The target is the ribosomal silencing factor RsfS from Clostridium sp. 'deep sea'.

Target sequence: MLQIKERALKAIEYAQEKKANRPVLMDLRKLTAMTDYFVILSATNTKQVEAIAEHISKSFKDNDELLATTIERDKECNWILLDYADFIVHVFNDKARDYYDLERLWSDAEITEVL

Starting minibinder: QKTAEELFKGRPGLPYRTLKKVMASAVDFLMRQAGNDSEAEYEELLDEALREIVKGKKPDEAYEIIAKRL

Folding the sequences together gives this model.
């Protein structure tokens, strides 16, 4: 059984298999009780956003027996949210990522860029 | 006065449920920092944060507005 941080990092590994841009892990444990981590990553176009989100979801289901509690998406797939309760994965189109700037929202969070 | 959810129906390009999940965490943090455990105030402030986003504020700008109120 993986610790929560290890599961969140595994989401990044799955995203990187589909060449996601600039994956980061944000540690929210000292800030809010509602979740432990945000995983934030992006892609150049909305088709790739959808493909990355689907790959993460399917990989967790197939390899880890882990299902998102909810998945939120807009029709154009500029921002897909995968809610795993203890961590939340945000898959953005690059422009939407810059606009919503969740990294700035939680400026006090410890941020780890994953290469 | 319309709720944030009702206002978002006029803005179909804005992902209401996604933004609500994000702002819920932020408002929870601010209320905890203020020592405020009122569920009514939490819901009111969350609605206010989302109303600011409908007006064109980004999440961090809406967050700061709520922080100043607390």
């Amino acid at each position: 059984m993986l610790q929560i941080k290890e599961r969140a990092l595994k989401a990044i590994e799955y995203a990187q298999e589909k060449k996601a841009n600039r994956p980061v892990l944000m540690d929210l444990r000292k800030l809010t009780a509602m979740t432990d981590y945000f995983v934030i990553l992006s892609a150049t176009n909305t088709k790739q956003v959808e493909a990355i989100a689907e790959h993460i979801s399917k990989s967790f289901k197939d390899n880890d027996e882990l299902l998102a509690t909810t998945i939120e998406r807009d029709k154009e797939c500029n921002w897909i949210l995968l809610d795993y309760a203890d961590f939340i994965v945000h898959v953005f189109n690059d422009k939407a990522r810059d606009y919503y700037d969740l990294e700035r929202l939680w400026s006090d969070a410890e941020i780890t860029e994953v290469l | 006065q319309k709720t944030a959810e009702e206002l978002f129906k006029g803005r179909p390009g804005l992902p209401y449920r996604t933004l609500k999940k994000v702002m819920a965490s932020a408002v929870d943090f601010l209320m905890r920092q203020a020592g405020n455990d009122s569920e009514a105030e939490y819901e009111e402030l969350l609605d206010e944060a989302l109303r600011e986003i409908v007006k064109g504020k980004k999440p961090d700008e809406a967050y700061e507005i709520i922080a100043k109120r607390l």

Every structure and outcome here is computed, so a design's rank reflects its predicted interface and not a measured affinity.

The first variant changes serine 25 to proline in the binder's second helix, where the serine makes a backbone hydrogen bond to the target's Thr32. It ranks higher than the starting design and becomes the parent, the design on which further edits are made. Pro25 rests against the target's Thr32, Met34 and Trp106, while the binder's Pro15 shifts from the target's Trp79 to Asp74. Proline often strains a helix, but here the fit of its compact ring against a largely nonpolar patch seems to outweigh that cost.

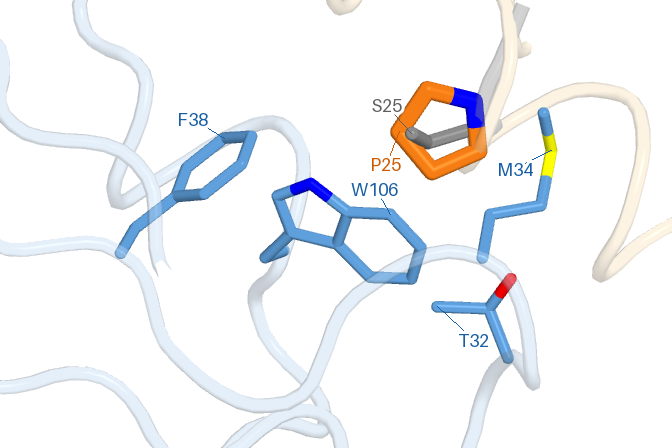
Serine 25 to proline, with the old side chain in gray, the new one in orange, and the target's Thr32, Met34, Phe38 and Trp106 in blue. Throughout, dashed lines are the polar contacts of just the one model drawn; the text counts only contacts that most of the models share.

Next come leucine 14 to lysine and threonine 18 to valine. Leu14, in a loop, only grazes the target's Tyr100, while Thr18, in the second helix, lies against the target's Trp79 and Leu81. The pair ranks lower than the parent. Val18 keeps both contacts and adds the target's Glu72 and Arg73, but Lys14 finds no lasting partner. Losing the loop leucine may be the cost, though the two edits cannot be separated.

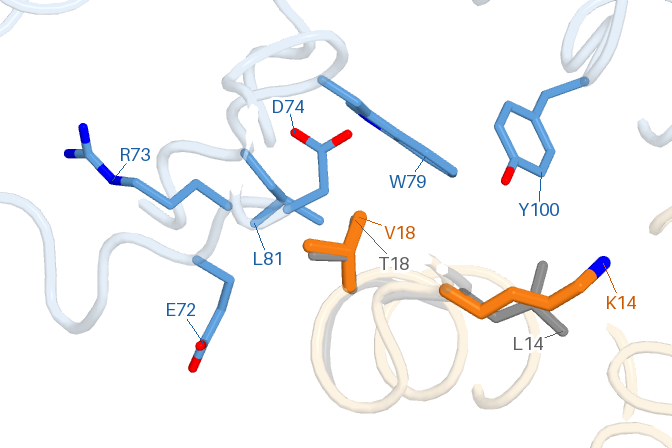
Threonine 18 to valine and leucine 14 to lysine, near the target's Glu72, Arg73, Trp79, Leu81 and Tyr100.

Methionine 23 to tryptophan alters a second-helix residue that just brushes the target's Leu105. This variant ranks far lower, and the prediction cannot place it reliably on the target. With no trustworthy contacts to read, one guess is that the bulky ring crowds either the binder's own core or the edge of the interface.

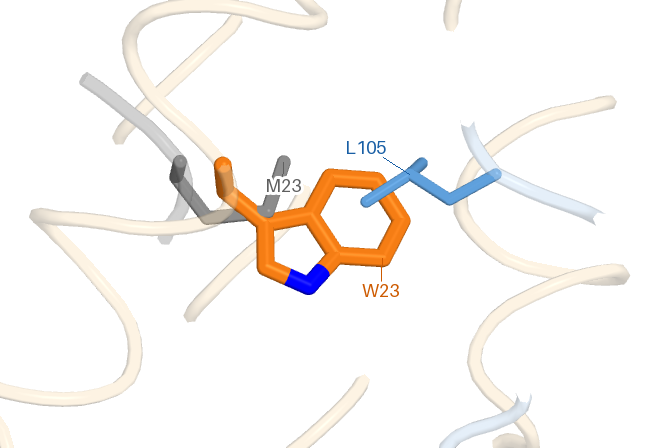
Methionine 23 to tryptophan, with the target's Leu105.

Another variant combines alanine 4 to proline with threonine 18 to isoleucine. Ala4, in the first helix, has no regular contact with the target, whereas Thr18 meets the target's Trp79 and Leu81. The result ranks higher, and both edits pass into the parent. Pro4 stays off the interface, while Ile18 adds the target's Glu72 and Arg73. The binder's Pro15 also regains the target's Trp79, and the binder's Lys21 loses a hydrogen bond to the target's Thr70. Isoleucine may fit this spot better, but valine reached the same residues in a lower-ranking variant, so those contacts alone do not explain the gain.

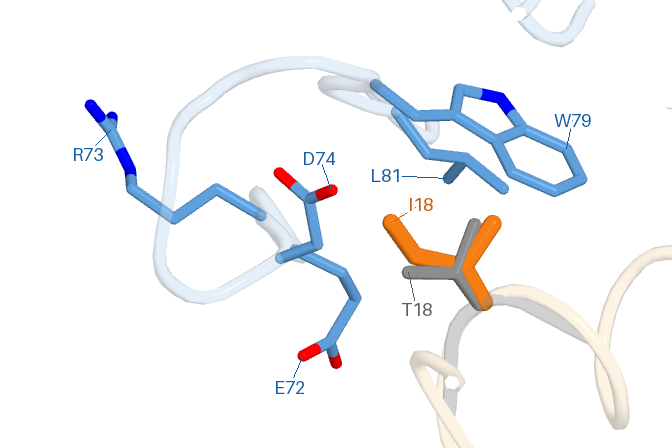
Threonine 18 to isoleucine, among the target's Glu72, Arg73, Asp74, Trp79 and Leu81.

Proline 25 to serine and phenylalanine 29 to glutamate both fall in the second helix. Pro25 touches the target's Thr32, Met34 and Trp106, and Phe29 leans on the target's Leu31 and Trp106. Together they rank far lower. Ser25 recovers its backbone hydrogen bond to Thr32 and still meets Met34 and Trp106, while Glu29 touches Leu31 and hydrogen-bonds to Trp106. The binder's Lys21 and Ala24 lose packing against the target's Glu72 and Met34, respectively. Undoing the helpful proline probably hurts, and a charge beside nonpolar side chains may add to the penalty.

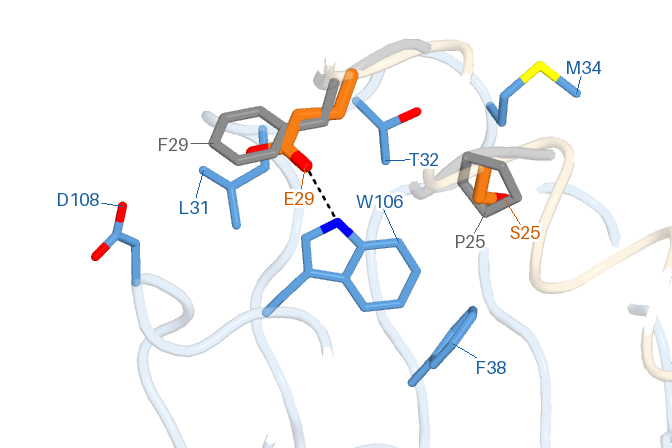
Proline 25 to serine and phenylalanine 29 to glutamate, beside the target's Leu31, Thr32, Met34 and Trp106.

The next edits are phenylalanine 29 to alanine and tyrosine 63 to lysine. Phe29 lies on the target's Leu31 and Trp106, and Tyr63, in the fourth helix, on the target's Leu105. This combination ranks higher and takes over as the parent. Ala29 keeps both neighbors despite its size, and Lys63 stays against Leu105 while adding a hydrogen bond to its backbone. Neither aromatic ring appears necessary, and removing one or both may let the helices settle more comfortably.

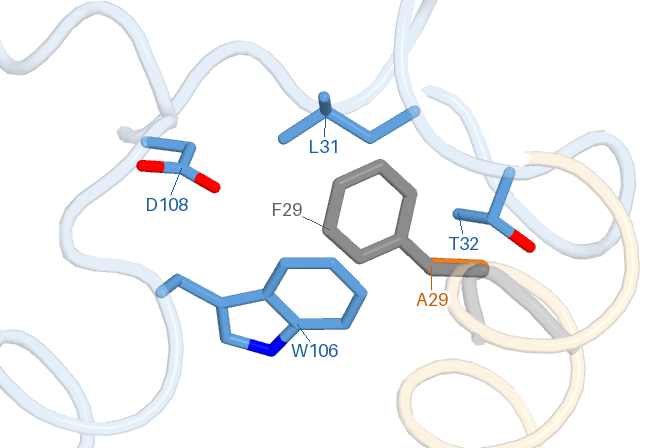
Phenylalanine 29 to alanine, with the target's Leu31, Thr32 and Trp106.

Leucine 19 to aspartate replaces a second-helix side chain that nestles against the target's Trp79 and Tyr100. On its own, this edit ranks far lower. Asp19 makes no sustained contact, and the binder's Ile18 loses the target's Leu81. In the nearby binder loop, Leu14 picks up Trp79 and Tyr100, and Pro15 reaches the target's Arg73. The two aromatic rings likely need a nonpolar partner at position 19, and a short carboxylate that prefers water is a poor substitute.

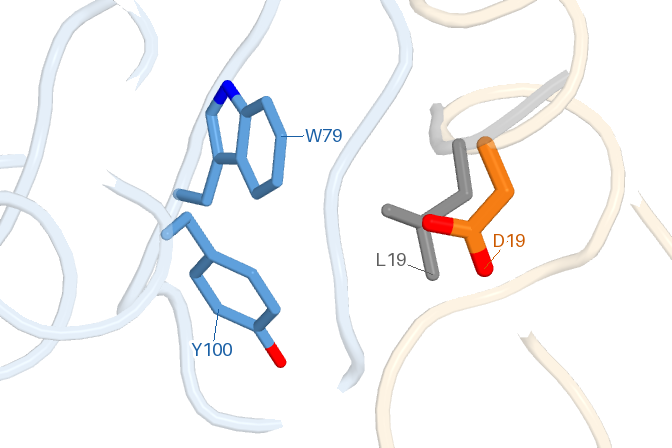
Leucine 19 to aspartate, with the target's Trp79 and Tyr100.

Arginine 17 to phenylalanine changes a second-helix residue that lies along the target's Glu72 and forms a salt bridge with it. The rank is essentially unchanged, so the parent stays. Phe17 still touches Glu72 but cannot pair with its charge. The salt bridge apparently adds little, as is common where water competes for both partners.

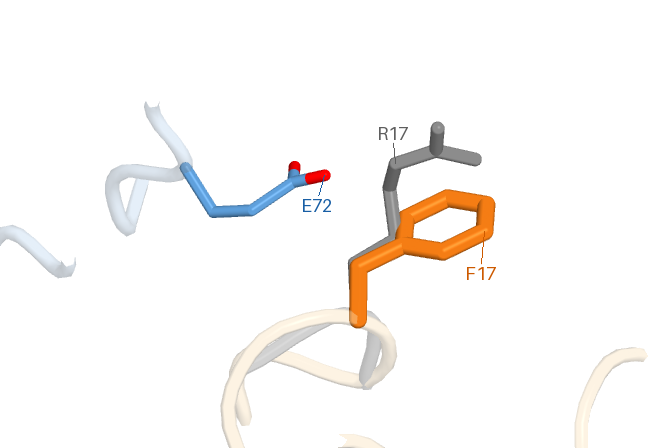
Arginine 17 to phenylalanine, next to the target's Glu72.

One position along, isoleucine 18 to aspartate swaps out the side chain touching the target's Glu72, Arg73, Trp79 and Leu81. This variant ranks about level with the parent and is not kept. Asp18 loses Arg73 but retains the others. Position 18 may be exposed enough for a charge to stay hydrated, which would explain why it accepts the residue that fares so poorly at position 19.

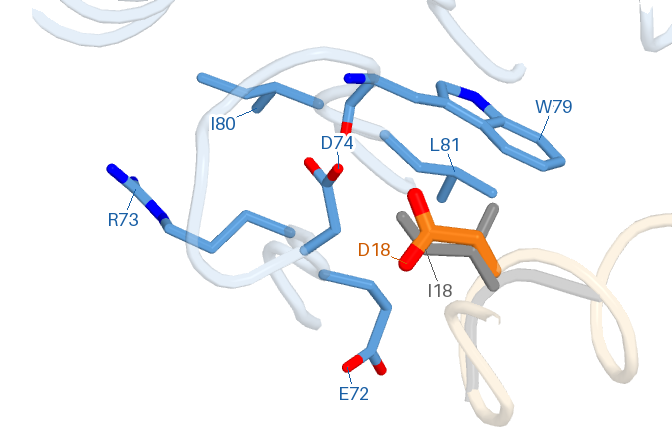
Isoleucine 18 to aspartate, among the target's Glu72, Arg73, Trp79 and Leu81.

Arginine 32 to isoleucine is paired with proline 59 to lysine. The binder's Arg32, in the second helix, touches the target's Thr32, and Pro59, in the fourth, sits against the target's Tyr100 and Leu105. The variant ranks far below the parent. Ile32 keeps its contact, while Lys59 touches Tyr100, hydrogen-bonds to its backbone and trades Leu105 for the target's Leu102. Meanwhile the binder's Leu19, Lys58 and Asp60 lose the target's Tyr100, Tyr99 and Leu105, respectively. These losses cluster around position 59, suggesting that the long lysine unsettles a close fit, although its effect is not isolated.

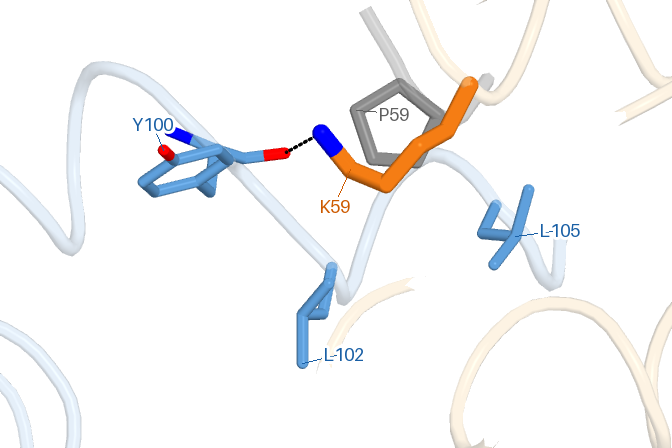
Proline 59 to lysine, with the target's Tyr100, Leu102 and Leu105.

The following variant changes valine 22 to proline and proline 59 to leucine. Val22, in the second helix, contacts the target's Trp79, and Pro59 the target's Tyr100 and Leu105. It ranks far lower, with no dependable arrangement of the complex to examine. A second proline so near the binder's Pro25 could distort the helix, leucine could be too large for position 59, or both.

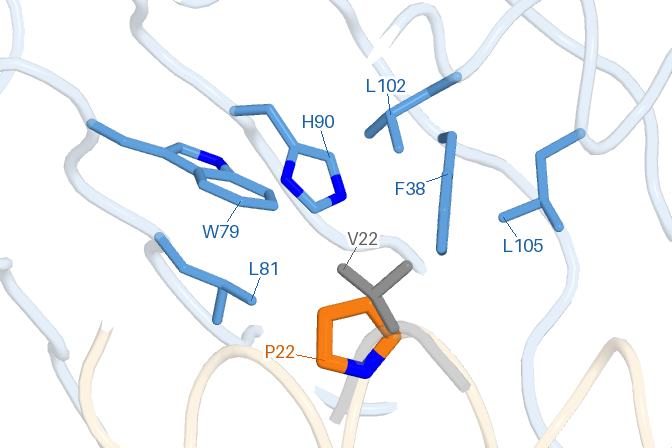
Valine 22 to proline, with the variant laid onto the parent's pose near the target's Phe38, Trp79, Leu81 and Leu102.

Glycine 56 to proline comes with aspartate 60 to asparagine. Gly56 sits in a loop and skims the target's Tyr99, while Asp60, in the fourth helix, touches the target's Arg104 and Leu105. These edits leave the design ranking far lower. Asn60 keeps both neighbors and Pro56 has no consistent contact, a change too small to explain the drop. Perhaps the loop needs a backbone shape that proline cannot adopt, or the negative charge near Arg104 matters.

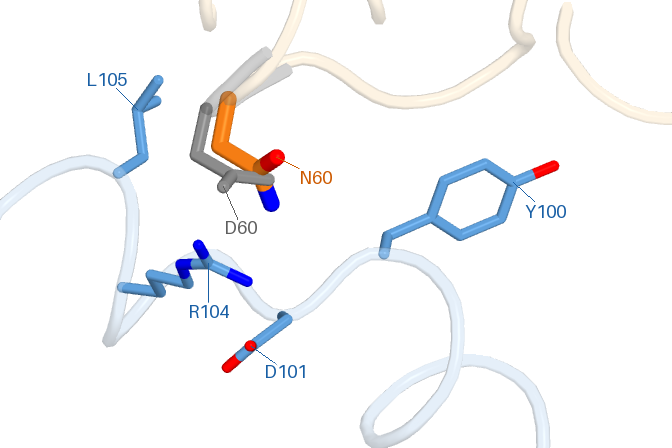
Aspartate 60 to asparagine, near the target's Tyr100, Asp101, Arg104 and Leu105.

Proline 15 to arginine and proline 25 to leucine are tried together. The loop residue Pro15 touches the target's Asp74 and Trp79, and Pro25 the target's Thr32, Met34 and Trp106. This pair ranks far lower, and the binder's position on the target becomes uncertain. Both edits put a longer, more flexible side chain in place of a compact ring, which may spoil the fit at either site.

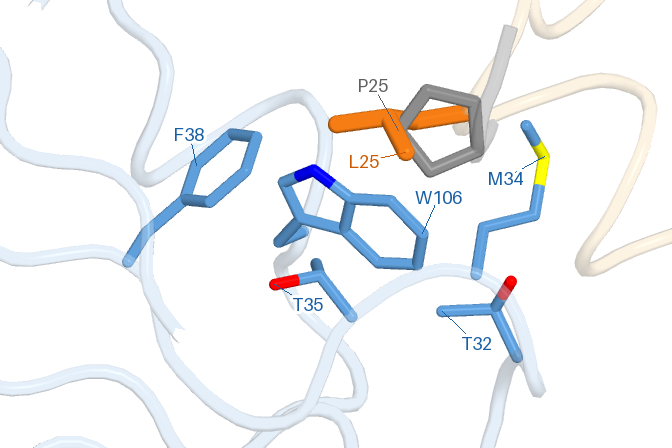
Proline 25 to leucine, with the variant laid onto the parent's pose beside the target's Thr32, Met34, Phe38 and Trp106.

Next are aspartate 28 to asparagine and lysine 63 to arginine. From the second helix, Asp28 hydrogen-bonds to the target's Thr32 and Ala33 backbone and touches its Met34. Lys63 lies against the target's Leu105 and bonds to its backbone. The rank hardly moves, and the parent is retained. Asn28 reproduces the aspartate's contacts, suggesting that they do not need a charge. Arg63 touches Leu105 without the hydrogen bond, and the binder's Asp60 slips off Leu105, at no evident net cost.

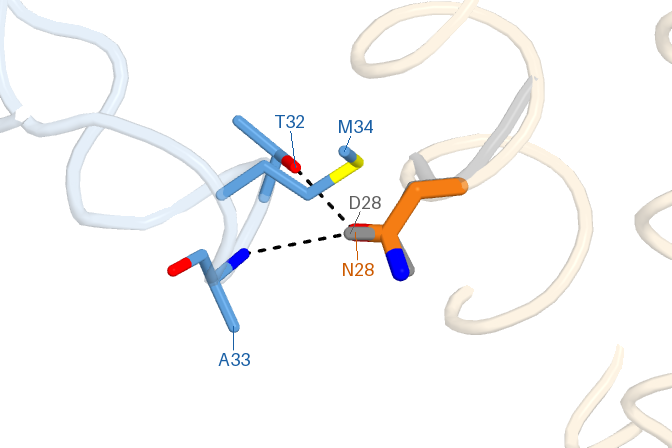
Aspartate 28 to asparagine, with the target's Thr32, Ala33 and Met34.

Lysine 21 to leucine is combined with lysine 63 to asparagine. Lys21, in the second helix, touches the target's Glu72 and Leu81 and forms a salt bridge with its Asp83, while Lys63 engages the target's Leu105. The variant ranks alongside the parent without replacing it. Leu21 keeps only Leu81, Asn63 meets Leu105 with no hydrogen bond, and the binder's Pro25 loses the target's Thr32. The polar interactions of both lysines therefore look dispensable.

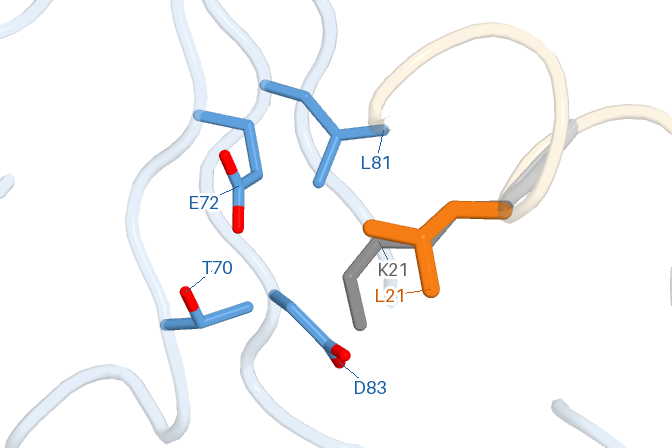
Lysine 21 to leucine, near the target's Thr70, Glu72, Leu81 and Asp83.

Another pairing is lysine 21 to alanine and alanine 29 to serine. Lys21 reaches the target's Glu72, Leu81 and Asp83, and Ala29 the target's Leu31 and Trp106. There is no real change in rank, and neither edit is carried forward. Ala21 makes only glancing contact with Leu81, while Ser29 stays against Trp106 and hydrogen-bonds to the backbone of Leu31. Unless the edits offset each other, a small side chain seems sufficient at both positions.

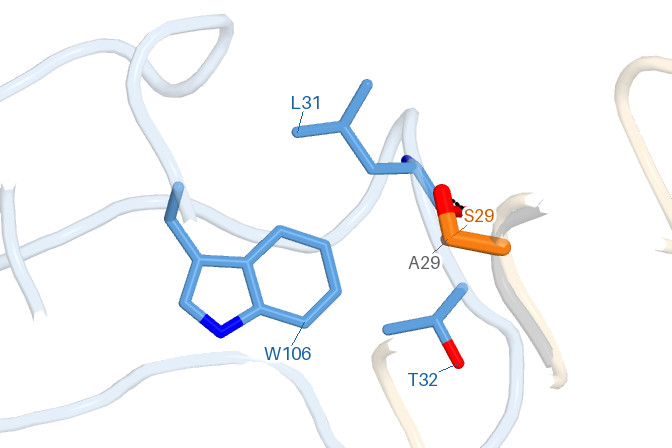
Alanine 29 to serine, beside the target's Leu31, Thr32 and Trp106.

Arginine 17 to isoleucine and lysine 21 to arginine alter the residues that form salt bridges with the target's Glu72 and Asp83, respectively. This variant ranks about the same, leaving the parent in place. Ile17 still touches Glu72, while Arg21 bridges both acids, lies against the target's Thr70 and Leu81, and hydrogen-bonds to Thr70. The richer polar network brings no net gain, perhaps because these groups interact just as well with water.

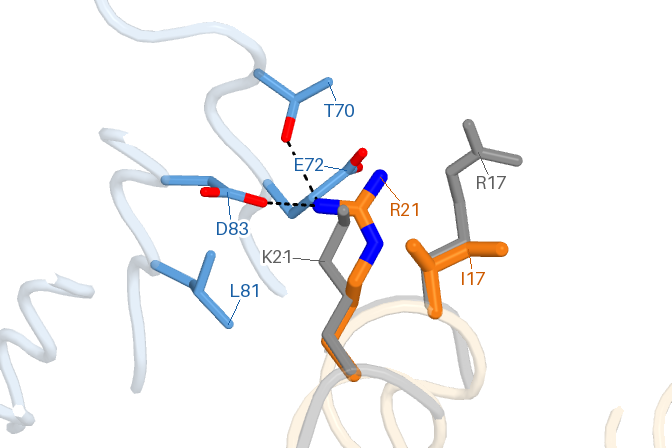
Lysine 21 to arginine and arginine 17 to isoleucine, with the target's Thr70, Glu72, Leu81 and Asp83.

The best design overall carries alanine 4 to proline, threonine 18 to isoleucine, serine 25 to proline, phenylalanine 29 to alanine and tyrosine 63 to lysine. It ranks far higher than the start, and its interface is predicted with confidence.

Final sequence: QKTPEELFKGRPGLPYRILKKVMAPAVDALMRQAGNDSEAEYEELLDEALREIVKGKKPDEAKEIIAKRL

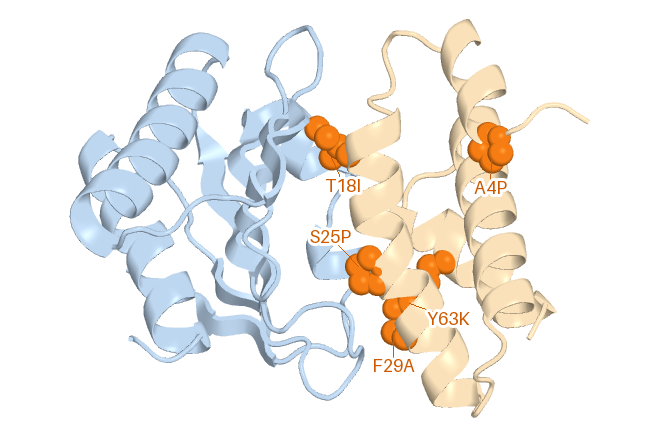
The whole final complex, with the target in pale blue, the binder in pale orange and the side chains that differ from the start as orange spheres.

Against RsfS, the predictions favor a binder that covers the target's nonpolar patches with closely fitting side chains. The clearest evidence comes from single edits: a hydrophobic Leu19 against the target's Trp79 and Tyr100, and a compact Pro25 against its Thr32, Met34 and Trp106. The binder's Pro59, on the target's Tyr100 and Leu105, also looks worth keeping, as do the binder's Pro15, Val22, Gly56 and Asp60, though all of these were changed only in pairs. Binder position 29 does well with a small, neutral alanine or serine, and position 28 accepts aspartate or asparagine as its hydrogen-bonding group.

The predictions leave more freedom at binder positions 17, 18, 21 and 63, where quite different side chains rank alike and salt bridges show little benefit. They disfavor a negative charge at position 19 and a bulky ring at 23. With less certainty about the individual edits, they also argue against glutamate at 29, proline at 22 or 56, and longer side chains in place of the prolines at 15, 25 and 59.